# Minibinder design against a Methylobacterium PII-like signaling protein

Target sequence: MPEAHPMIPAEIGMLRIYVRRADRAAPRERRPFWRPRPGRNPLYRELILRAKTAGLMNAVAHPAQYGYSDHGPVREDGVEVSDPQLTVCVELIGRRAQLEQFCRQQGDLLADKIVVYKHLERWCVGPNGITPADVPQQREASRP

Starting binder, 63 residues: MSMEEAVEAVAQYLLKKYDKVELFKNDEFTRIIAYVDGEVKETVKFIKDKDGKVLVFELEDFN

Predicted starting complex, target first:
């Protein structure tokens, strides 16, 4: 079989992290007993903030109701009360090495979470269309 | 409209508004990211559901 992954120095990928909407980030710092504890950041928001601090290329969070379920699509419901059990999909884009390091550094937040890595192709958008970003332009080899 | 047509249309629209537009994709989804001065300003995600319908999400960028 041919190699599935040639040696490319700048492999780009995505971590897809599934958390519950109601999950909260564990406090990293002890708070003095006299300070209020009104609520901790949602875990999905904390993951995005840490991804930005780590210099990842992109980070988003969205409900998983549109793209993933065990046996079928999750419908948008008209219930006034949000289901705290809803799954949030956090997606982080970056170089594979950065994403691997992120997983190591954020092990406390990612404990018992489903984390999936996906390879991504990076492309540039120009006026004449969309071309691969990581492949040298073979048009340089075009004879004038 | 096919996914490729939707992606191209949005990518060209964003290119008129922003300095740089990049696209990240695999078999499952496509994400378009638009920049000004190296800062992310807009993110759009395209996926197909189980019926093949193209879904488009304008996503919040967290600075």
């Amino acid at each position: 079989m041919p190699e599935a992954h040639p040696m490319i120095p700048a492999e780009i990928g995505m971590l897809r992290i599934y958390v519950r909407r109601a999950d909260r980030a564990a406090p990293r710092e002890r708070r003095p007993f006299w300070r209020p504890r009104p609520g901790r950041n949602p875990l999905y928001r904390e993951l995005i903030l840490r991804a930005k601090t780590a210099g990842l290329m992109n980070a988003v969070a969205h409900p998983a109701q549109y793209g993933y379920s065990d046996h079928g699509p999750v419908r948008e419901d008209g219930v006034e009360v949000s289901d705290p059990q809803l799954t949030v999909c956090v997606e982080l884009i970056g170089r594979r090495a950065q994403l691997e390091q992120f997983c190591r550094q954020q092990g406390d937040l990612l404990a018992d979470k489903i984390v999936v890595y996906k390879h991504l192709e990076r492309w540039c958008v120009g006026p004449n269309g969309i071309t691969p970003a990581d492949v040298p332009q073979q048009r340089e080899a075009s004879r004038p | 409209m096919s996914m490729e047509e939707a992606v191209e249309a949005v990518a060209q629209y964003l290119l008129k508004k922003y300095d740089k537009v990049e696209l990240f994709k695999n078999d499952e989804f496509t994400r378009i990211i638009a920049y000004v001065d190296g800062e992310v300003k807009e993110t759009v995600k395209f996926i197909k559901d189980k019926d093949g319908k193209v879904l488009v999400f304008e996503l919040e960028d967290f600075n």

The site on the PII-like protein centers on an exposed strand edge. Binder strand 1 pairs with it through backbone hydrogen bonds to target E121, W123 and V125, and binder helix 1 rests against target V125 to P127. The remaining binder strands cover a mixed surface that includes nonpolar target M14 and I93, polar N58, H62 and Y66, and charged R16 and E91.

Every structure and binding outcome described here is computed, and none is measured. Each trial mutates the working design, meaning the best design so far, and is compared with it.

## 1. E22R+K45M

On this prediction, E22R+K45M would weaken binding. Binder E22 forms a salt bridge with target R122, which arginine cannot keep. Binder M45 lies against target Y66 but gives up the lysine's hydrogen bond to target H62 and salt bridge with target E91. Either loss could matter, and the starting binder remains the working design.

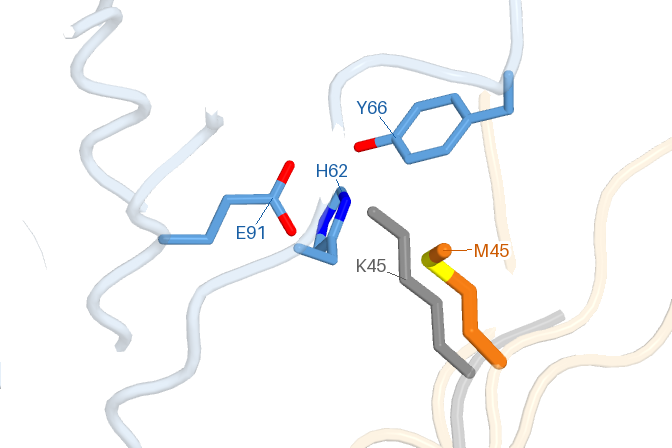
K45M beside target H62, Y66 and E91, with the old side chain in gray, the new one in orange and target residues in blue. The close-ups each come from a single predicted structure, whose polar contacts are dashed; the discussion ignores those that don't recur across predictions.

## 2. Q12L

With Q12L, the binder is expected to bind about as tightly as before. In helix 1, Q12 hydrogen-bonds to the backbone of target G126, whereas leucine only grazes target V125 and G126. That hydrogen bond therefore seems dispensable. The mutation is not kept.

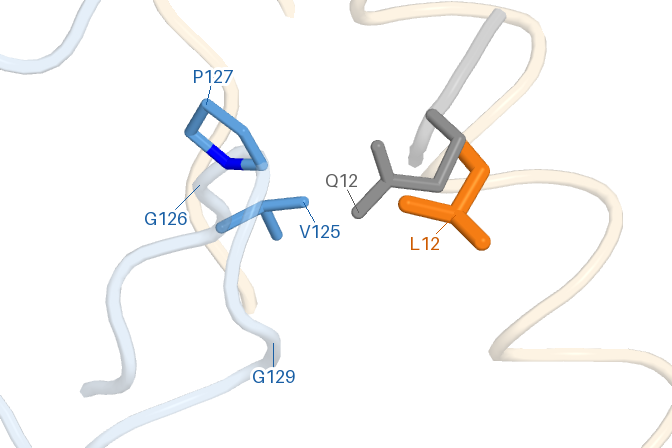
Q12L beside target V125, G126, P127 and G129.

## 3. V7A+Q12E+K25E

For V7A+Q12E+K25E, the computed verdict is a large loss. The variant cannot be placed reliably on the target, so its contacts are unknown. Beforehand, binder V7 has no consistent target contact, Q12 bonds to target G126, and K25 lies against target E121 and W123. A glutamate at 25 might repel target E121, but the three effects cannot be separated. All are dropped.

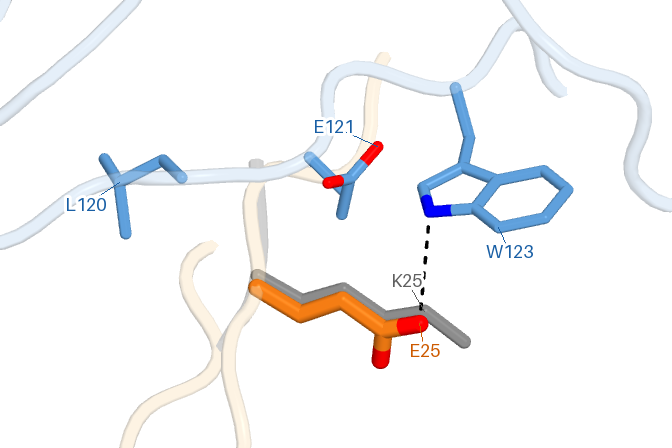
K25E beside target L120, E121 and W123.

## 4. R31N

R31N is predicted to enhance affinity. In strand 2, R31 hydrogen-bonds to target N58, touches target I93 and forms a salt bridge with target E91. Asparagine replaces these with a hydrogen bond to target E91. The contacts alone do not explain the gain, though a short neutral side chain may be easier to accommodate between the sheets. R31N joins the working design.

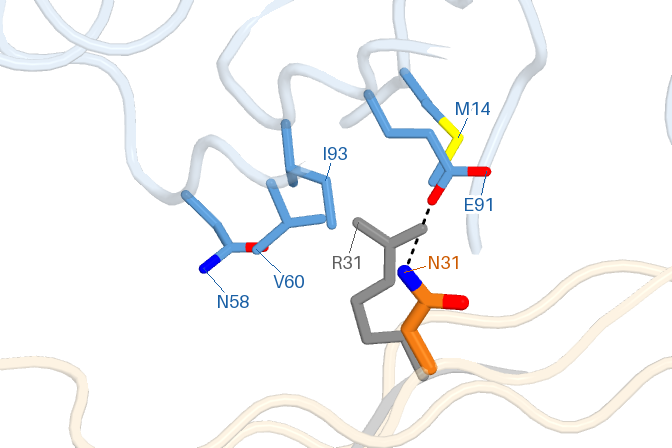
R31N among target M14, N58, V60, E91 and I93.

## 5. E22K

E22K is modelled as binding far more loosely than the working design. The salt bridge to target R122 disappears, as do the backbone hydrogen bond from binder V21 to target V125 and the bond from binder N31 to target E91. A positive charge near target R122 plausibly disturbs the strand pairing, in line with the decline seen with E22R in trial 1. E22 stays.

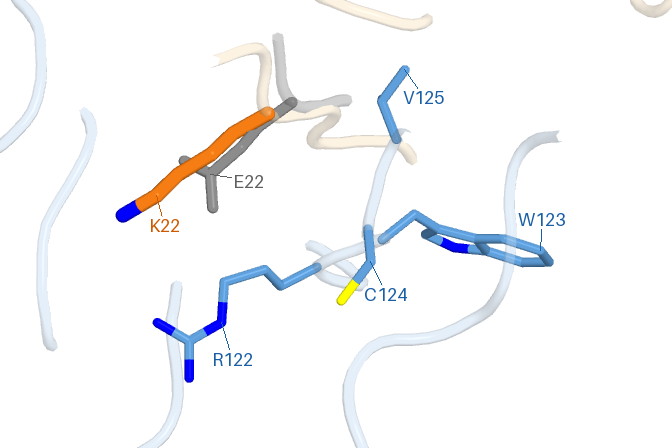
E22K beside target R122, W123, C124 and V125.

## 6. E28T

The prediction for E28T is little change in binding. Loop residue E28 forms a salt bridge with target K118, while threonine finds no lasting partner. Binder N26 also loses its hydrogen bond to the backbone of target H119. These contacts appear to add little net strength, and the working design is unchanged.

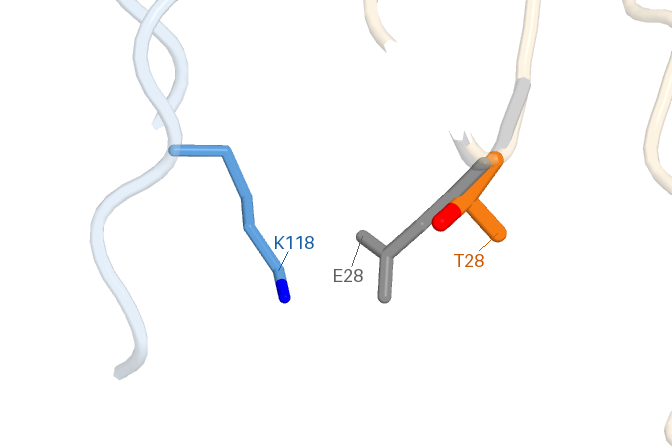
E28T beside target K118.

## 7. Q12M+E22N

With Q12M+E22N, the binder is expected to bind less tightly. Binder M12 trades the hydrogen bond to target G126 for packing against target V125 and G129. Binder N22 still touches target R122 but has no charge to pair with it. Given trials 2 and 5, the missing salt bridge is the likelier cause, although it is not isolated here. Neither mutation is kept.

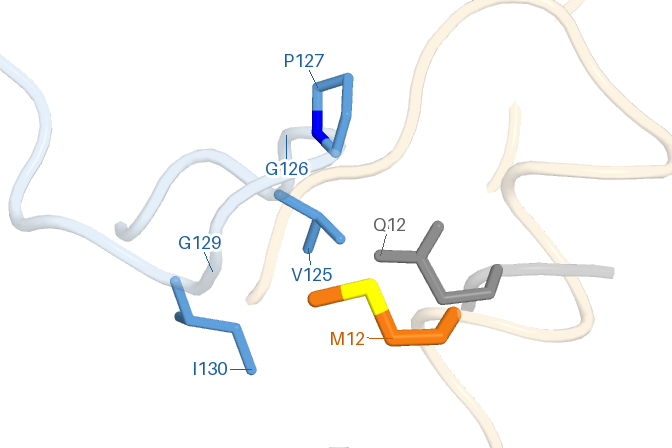
Q12M beside target V125, G126, P127, G129 and I130.

## 8. K45E

K45E comes out as a predicted gain. In strand 3, K45 forms a salt bridge with target E91 but also sits near the positive target R16. Glutamate removes that repulsion while placing a negative charge near target E91. Elsewhere, binder F57 gains contact with target H62, and binder N31 exchanges its bond to target E91 for contact with target I93. Relief near target R16 may outweigh the costs. K45E is carried forward.

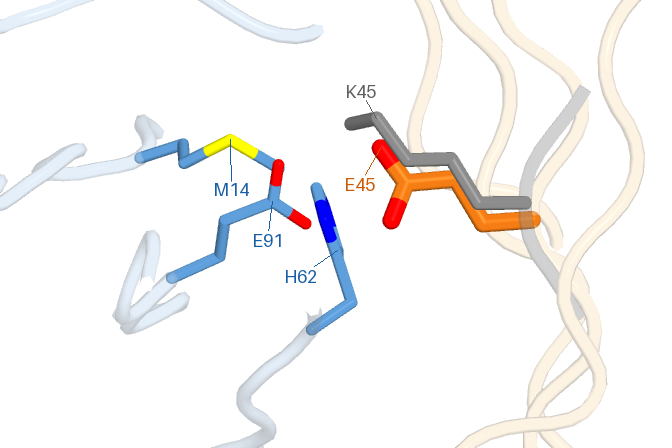
K45E beside target M14, H62 and E91.

## 9. K25Y

K25Y is computed to reduce affinity sharply. Binder K25 pairs its backbone with target E121 and lays its side chain against target W123. The tyrosine variant has no dependable bound position, so the cause is uncertain. A rigid ring may fit poorly where the flexible lysine lies across the paired strands. K25 stays.

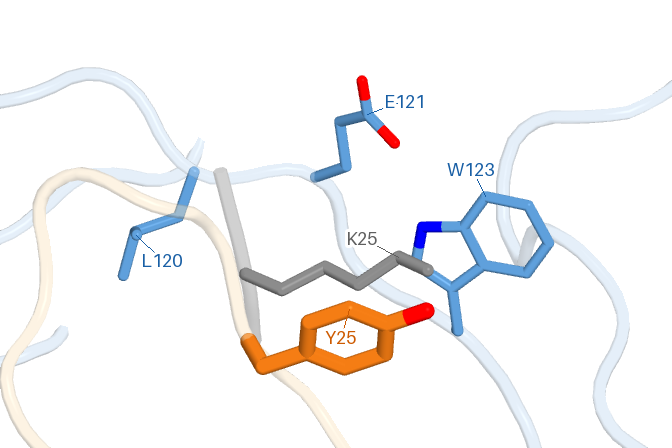
K25Y, laid onto the working design's pose, beside target L120, E121 and W123.

## 10. E28D+E45F

Relative to the working design, E28D+E45F is predicted to bind much more loosely. Binder D28 forms salt bridges with target R16 and K118, and F45 presses against target N58 and V60. However, the binder shifts: its F24 leaves target I93, and its I33 and T43 lose their contacts with target N58. The bulky ring may force this movement, though the mutations are not tested separately. Both are discarded.

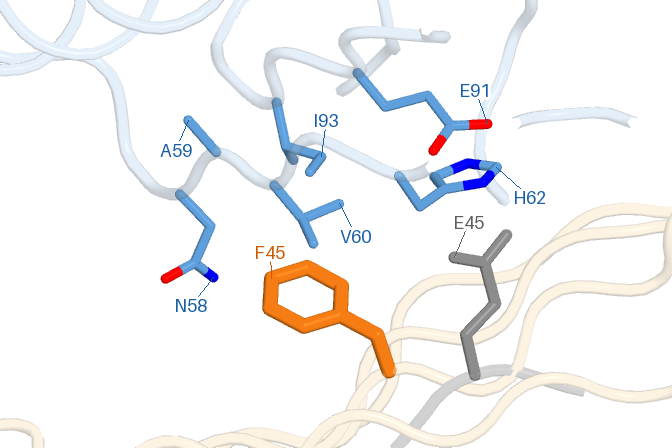
E45F among target N58, A59, V60, H62, E91 and I93.

## 11. A11N

On this prediction, A11N would make binding far weaker. The methyl group of A11, in helix 1, sits against target V125. No trustworthy complex emerges with asparagine, which suggests that this close nonpolar contact cannot accommodate a larger, polar group. A11 stays.

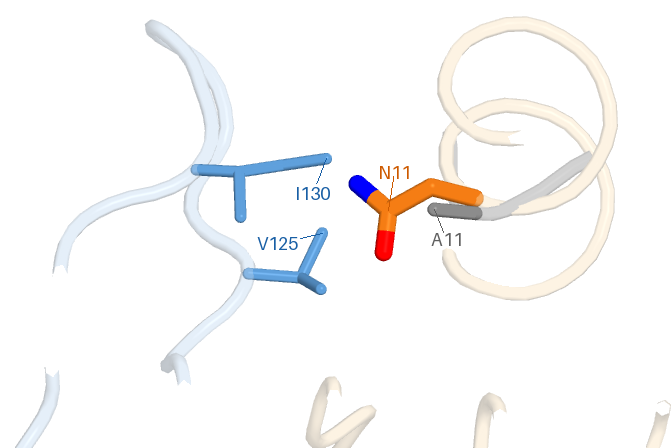
A11N, laid onto the working design's pose, beside target V125 and I130.

## 12. L55K+D61Q

With L55K+D61Q, tighter binding is expected. Binder position 55 remains marginal, brushing target Y66 as leucine and target Q65 as lysine. In the C-terminal loop, Q61 makes a hydrogen bond to target N58 that the shorter aspartate lacks. Binder E45 also gains a salt bridge with target R16, and binder F62 reaches target Y44. The glutamine's reach may help, but the gain belongs to the pair, and both are kept.

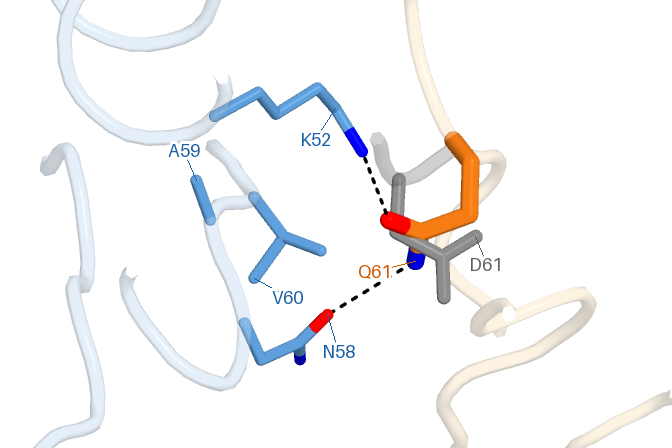
D61Q beside target K52, N58, A59 and V60.

## 13. F24H+K53L

The computed verdict on F24H+K53L is a large loss. Binder F24 nestles among target I12, M57, I93, L120 and R122, a largely hydrophobic patch. The smaller, more polar histidine no longer reaches target I93, and the contacts of binder N26 and F29 change too. Binder position 53 has no regular target contact in either form, so F24H is the likelier cause, although K53L could affect the fold. Neither is kept.

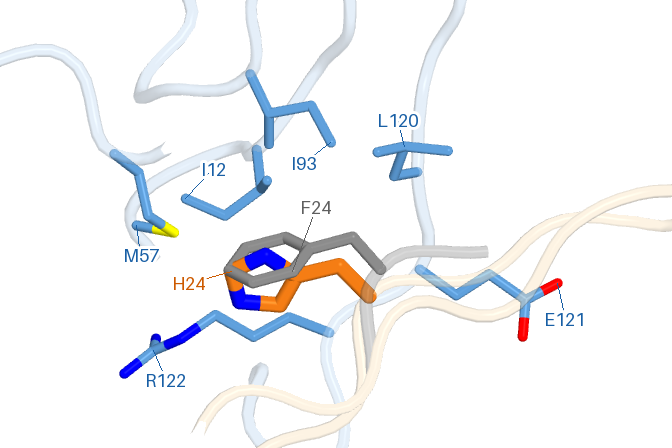
F24H among target I12, M57, I93, L120, E121 and R122.

## 14. I33V+V40P+E60D

I33V+V40P+E60D is predicted to enhance affinity. Binder V33 keeps the isoleucine's contact with target N58, and P40 settles against that same residue, which V40 only skims. Binder D60 comes just within reach of target A59 to A61. Elsewhere, binder N31 regains its bond to target E91, F29 meets target L120 and Q61 adds a backbone hydrogen bond with target K52, while E45 and F57 let go of target H62. Several small adjustments may together improve the fit. All three mutations enter the working design.

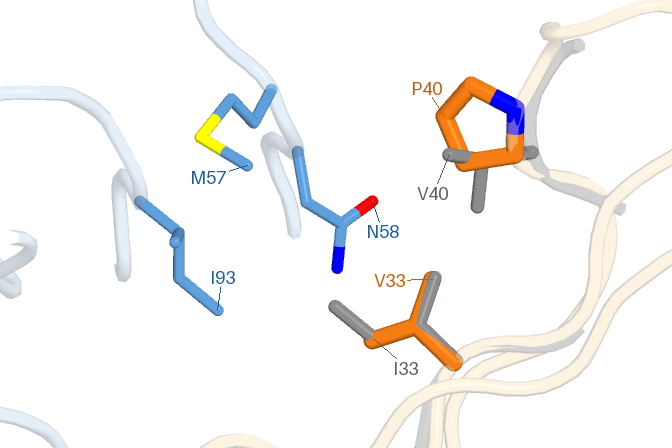
I33V and V40P beside target M57, N58 and I93.

## 15. L15K+Q61R

L15K+Q61R is modelled as much looser in binding than the working design. Binder L15 covers target V125, G126 and P127, whereas lysine retains only target V125. Binder R61 loses the glutamine's hydrogen bonds with target K52 and N58, and the salt bridge from binder E45 to target R16 also goes. Poorer nonpolar packing and a positive charge near target K52 could each contribute. Both mutations are dropped.

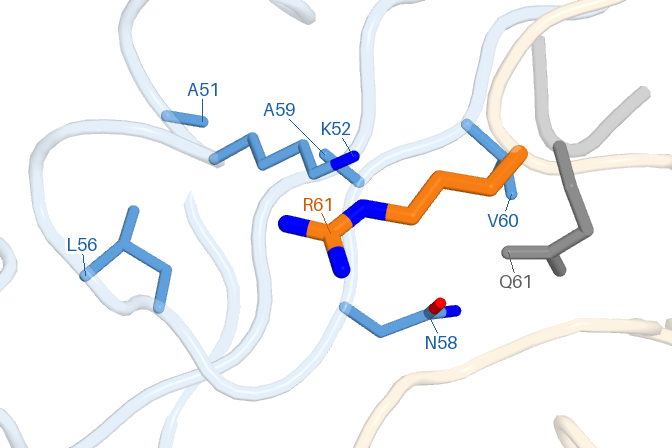
Q61R among target A51, K52, L56, N58, A59 and V60.

## 16. K25A

K25A would weaken binding, according to the prediction. Alanine preserves the backbone hydrogen bond with target E121 but is too short to reach target W123. Binder F62 also loses a backbone hydrogen bond with target K52. Together with K25Y, this suggests that the long, flexible lysine side chain contributes beyond the backbone pairing. K25 is retained.

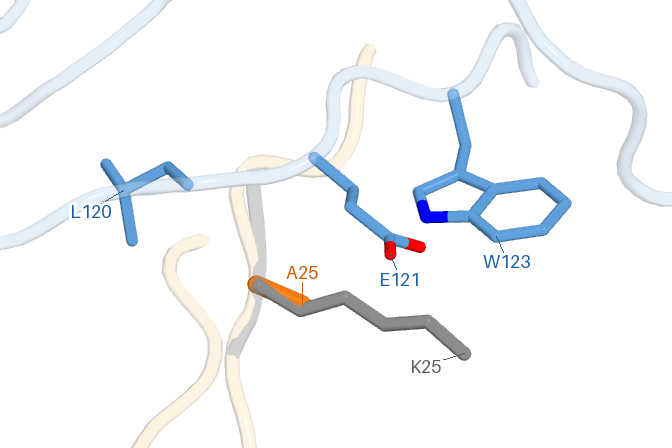
K25A beside target L120, E121 and W123.

## 17. Y35R

With Y35R, the binder is expected to bind far less tightly. In strand 2, Y35 makes only glancing contact with target M57, and the arginine variant cannot be positioned with confidence. The interface contacts do not explain so large an effect; the ring may support the binder's own fold. The mutation is not kept.

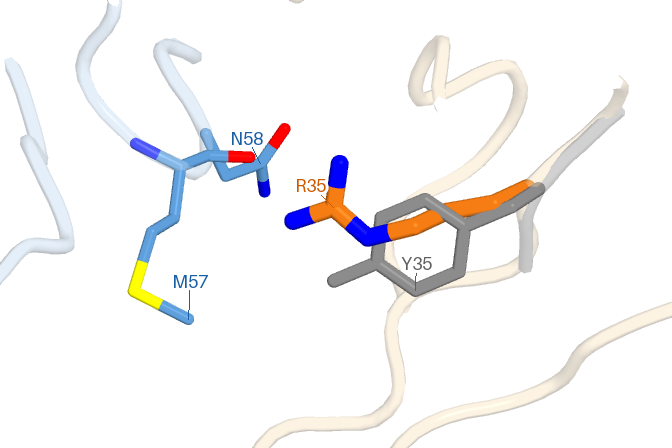
Y35R, laid onto the working design's pose, beside target M57 and N58.

## Final design

The best design comes from trial 14 and carries R31N+I33V+V40P+K45E+L55K+E60D+D61Q. It is predicted to bind far better than the starting binder, and its interface is modelled with confidence.

Final sequence: MSMEEAVEAVAQYLLKKYDKVELFKNDEFTNIVAYVDGEPKETVEFIKDKDGKVKVFELDQFN

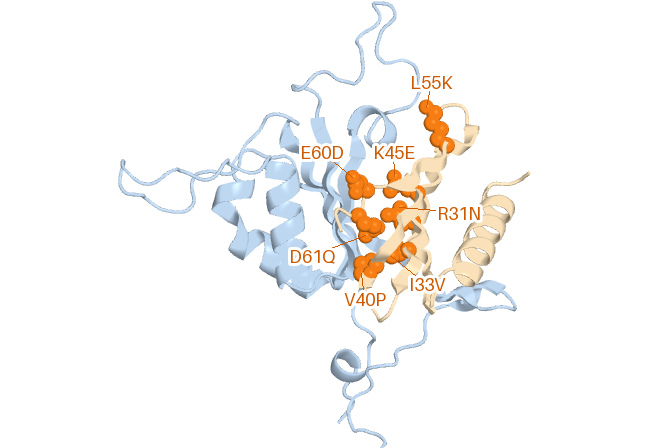
The final complex, with the target in pale blue, the binder in pale orange and side chains that differ from the start as orange spheres.

## What this target wants from a binder

The predictions favor a strand paired with target E121 to V125 through the backbone of binder V21, L23 and K25. Along it, they favor glutamate at 22 for target R122, phenylalanine at 24 for the hydrophobic patch, and lysine at 25 against target W123. In the helix, small A11 suits target V125, and nonpolar L15 probably helps as well.

Across the binder's sheet, asparagine is preferred to arginine at 31, and glutamate to lysine at 45, near target R16 and E91. Binder V33, P40 and Q61 gather around target N58, although their support comes only from combined mutations. Positions 12 and 28 can each lose their polar contact at little predicted cost.

The predictions argue against a positive charge at binder position 22, a larger polar residue at 11, tyrosine or alanine at 25, and arginine in place of Y35. With less certainty, because other mutations accompany them, they also disfavor histidine at 24, a bulky ring at 45, and positive charges at 15 and 61.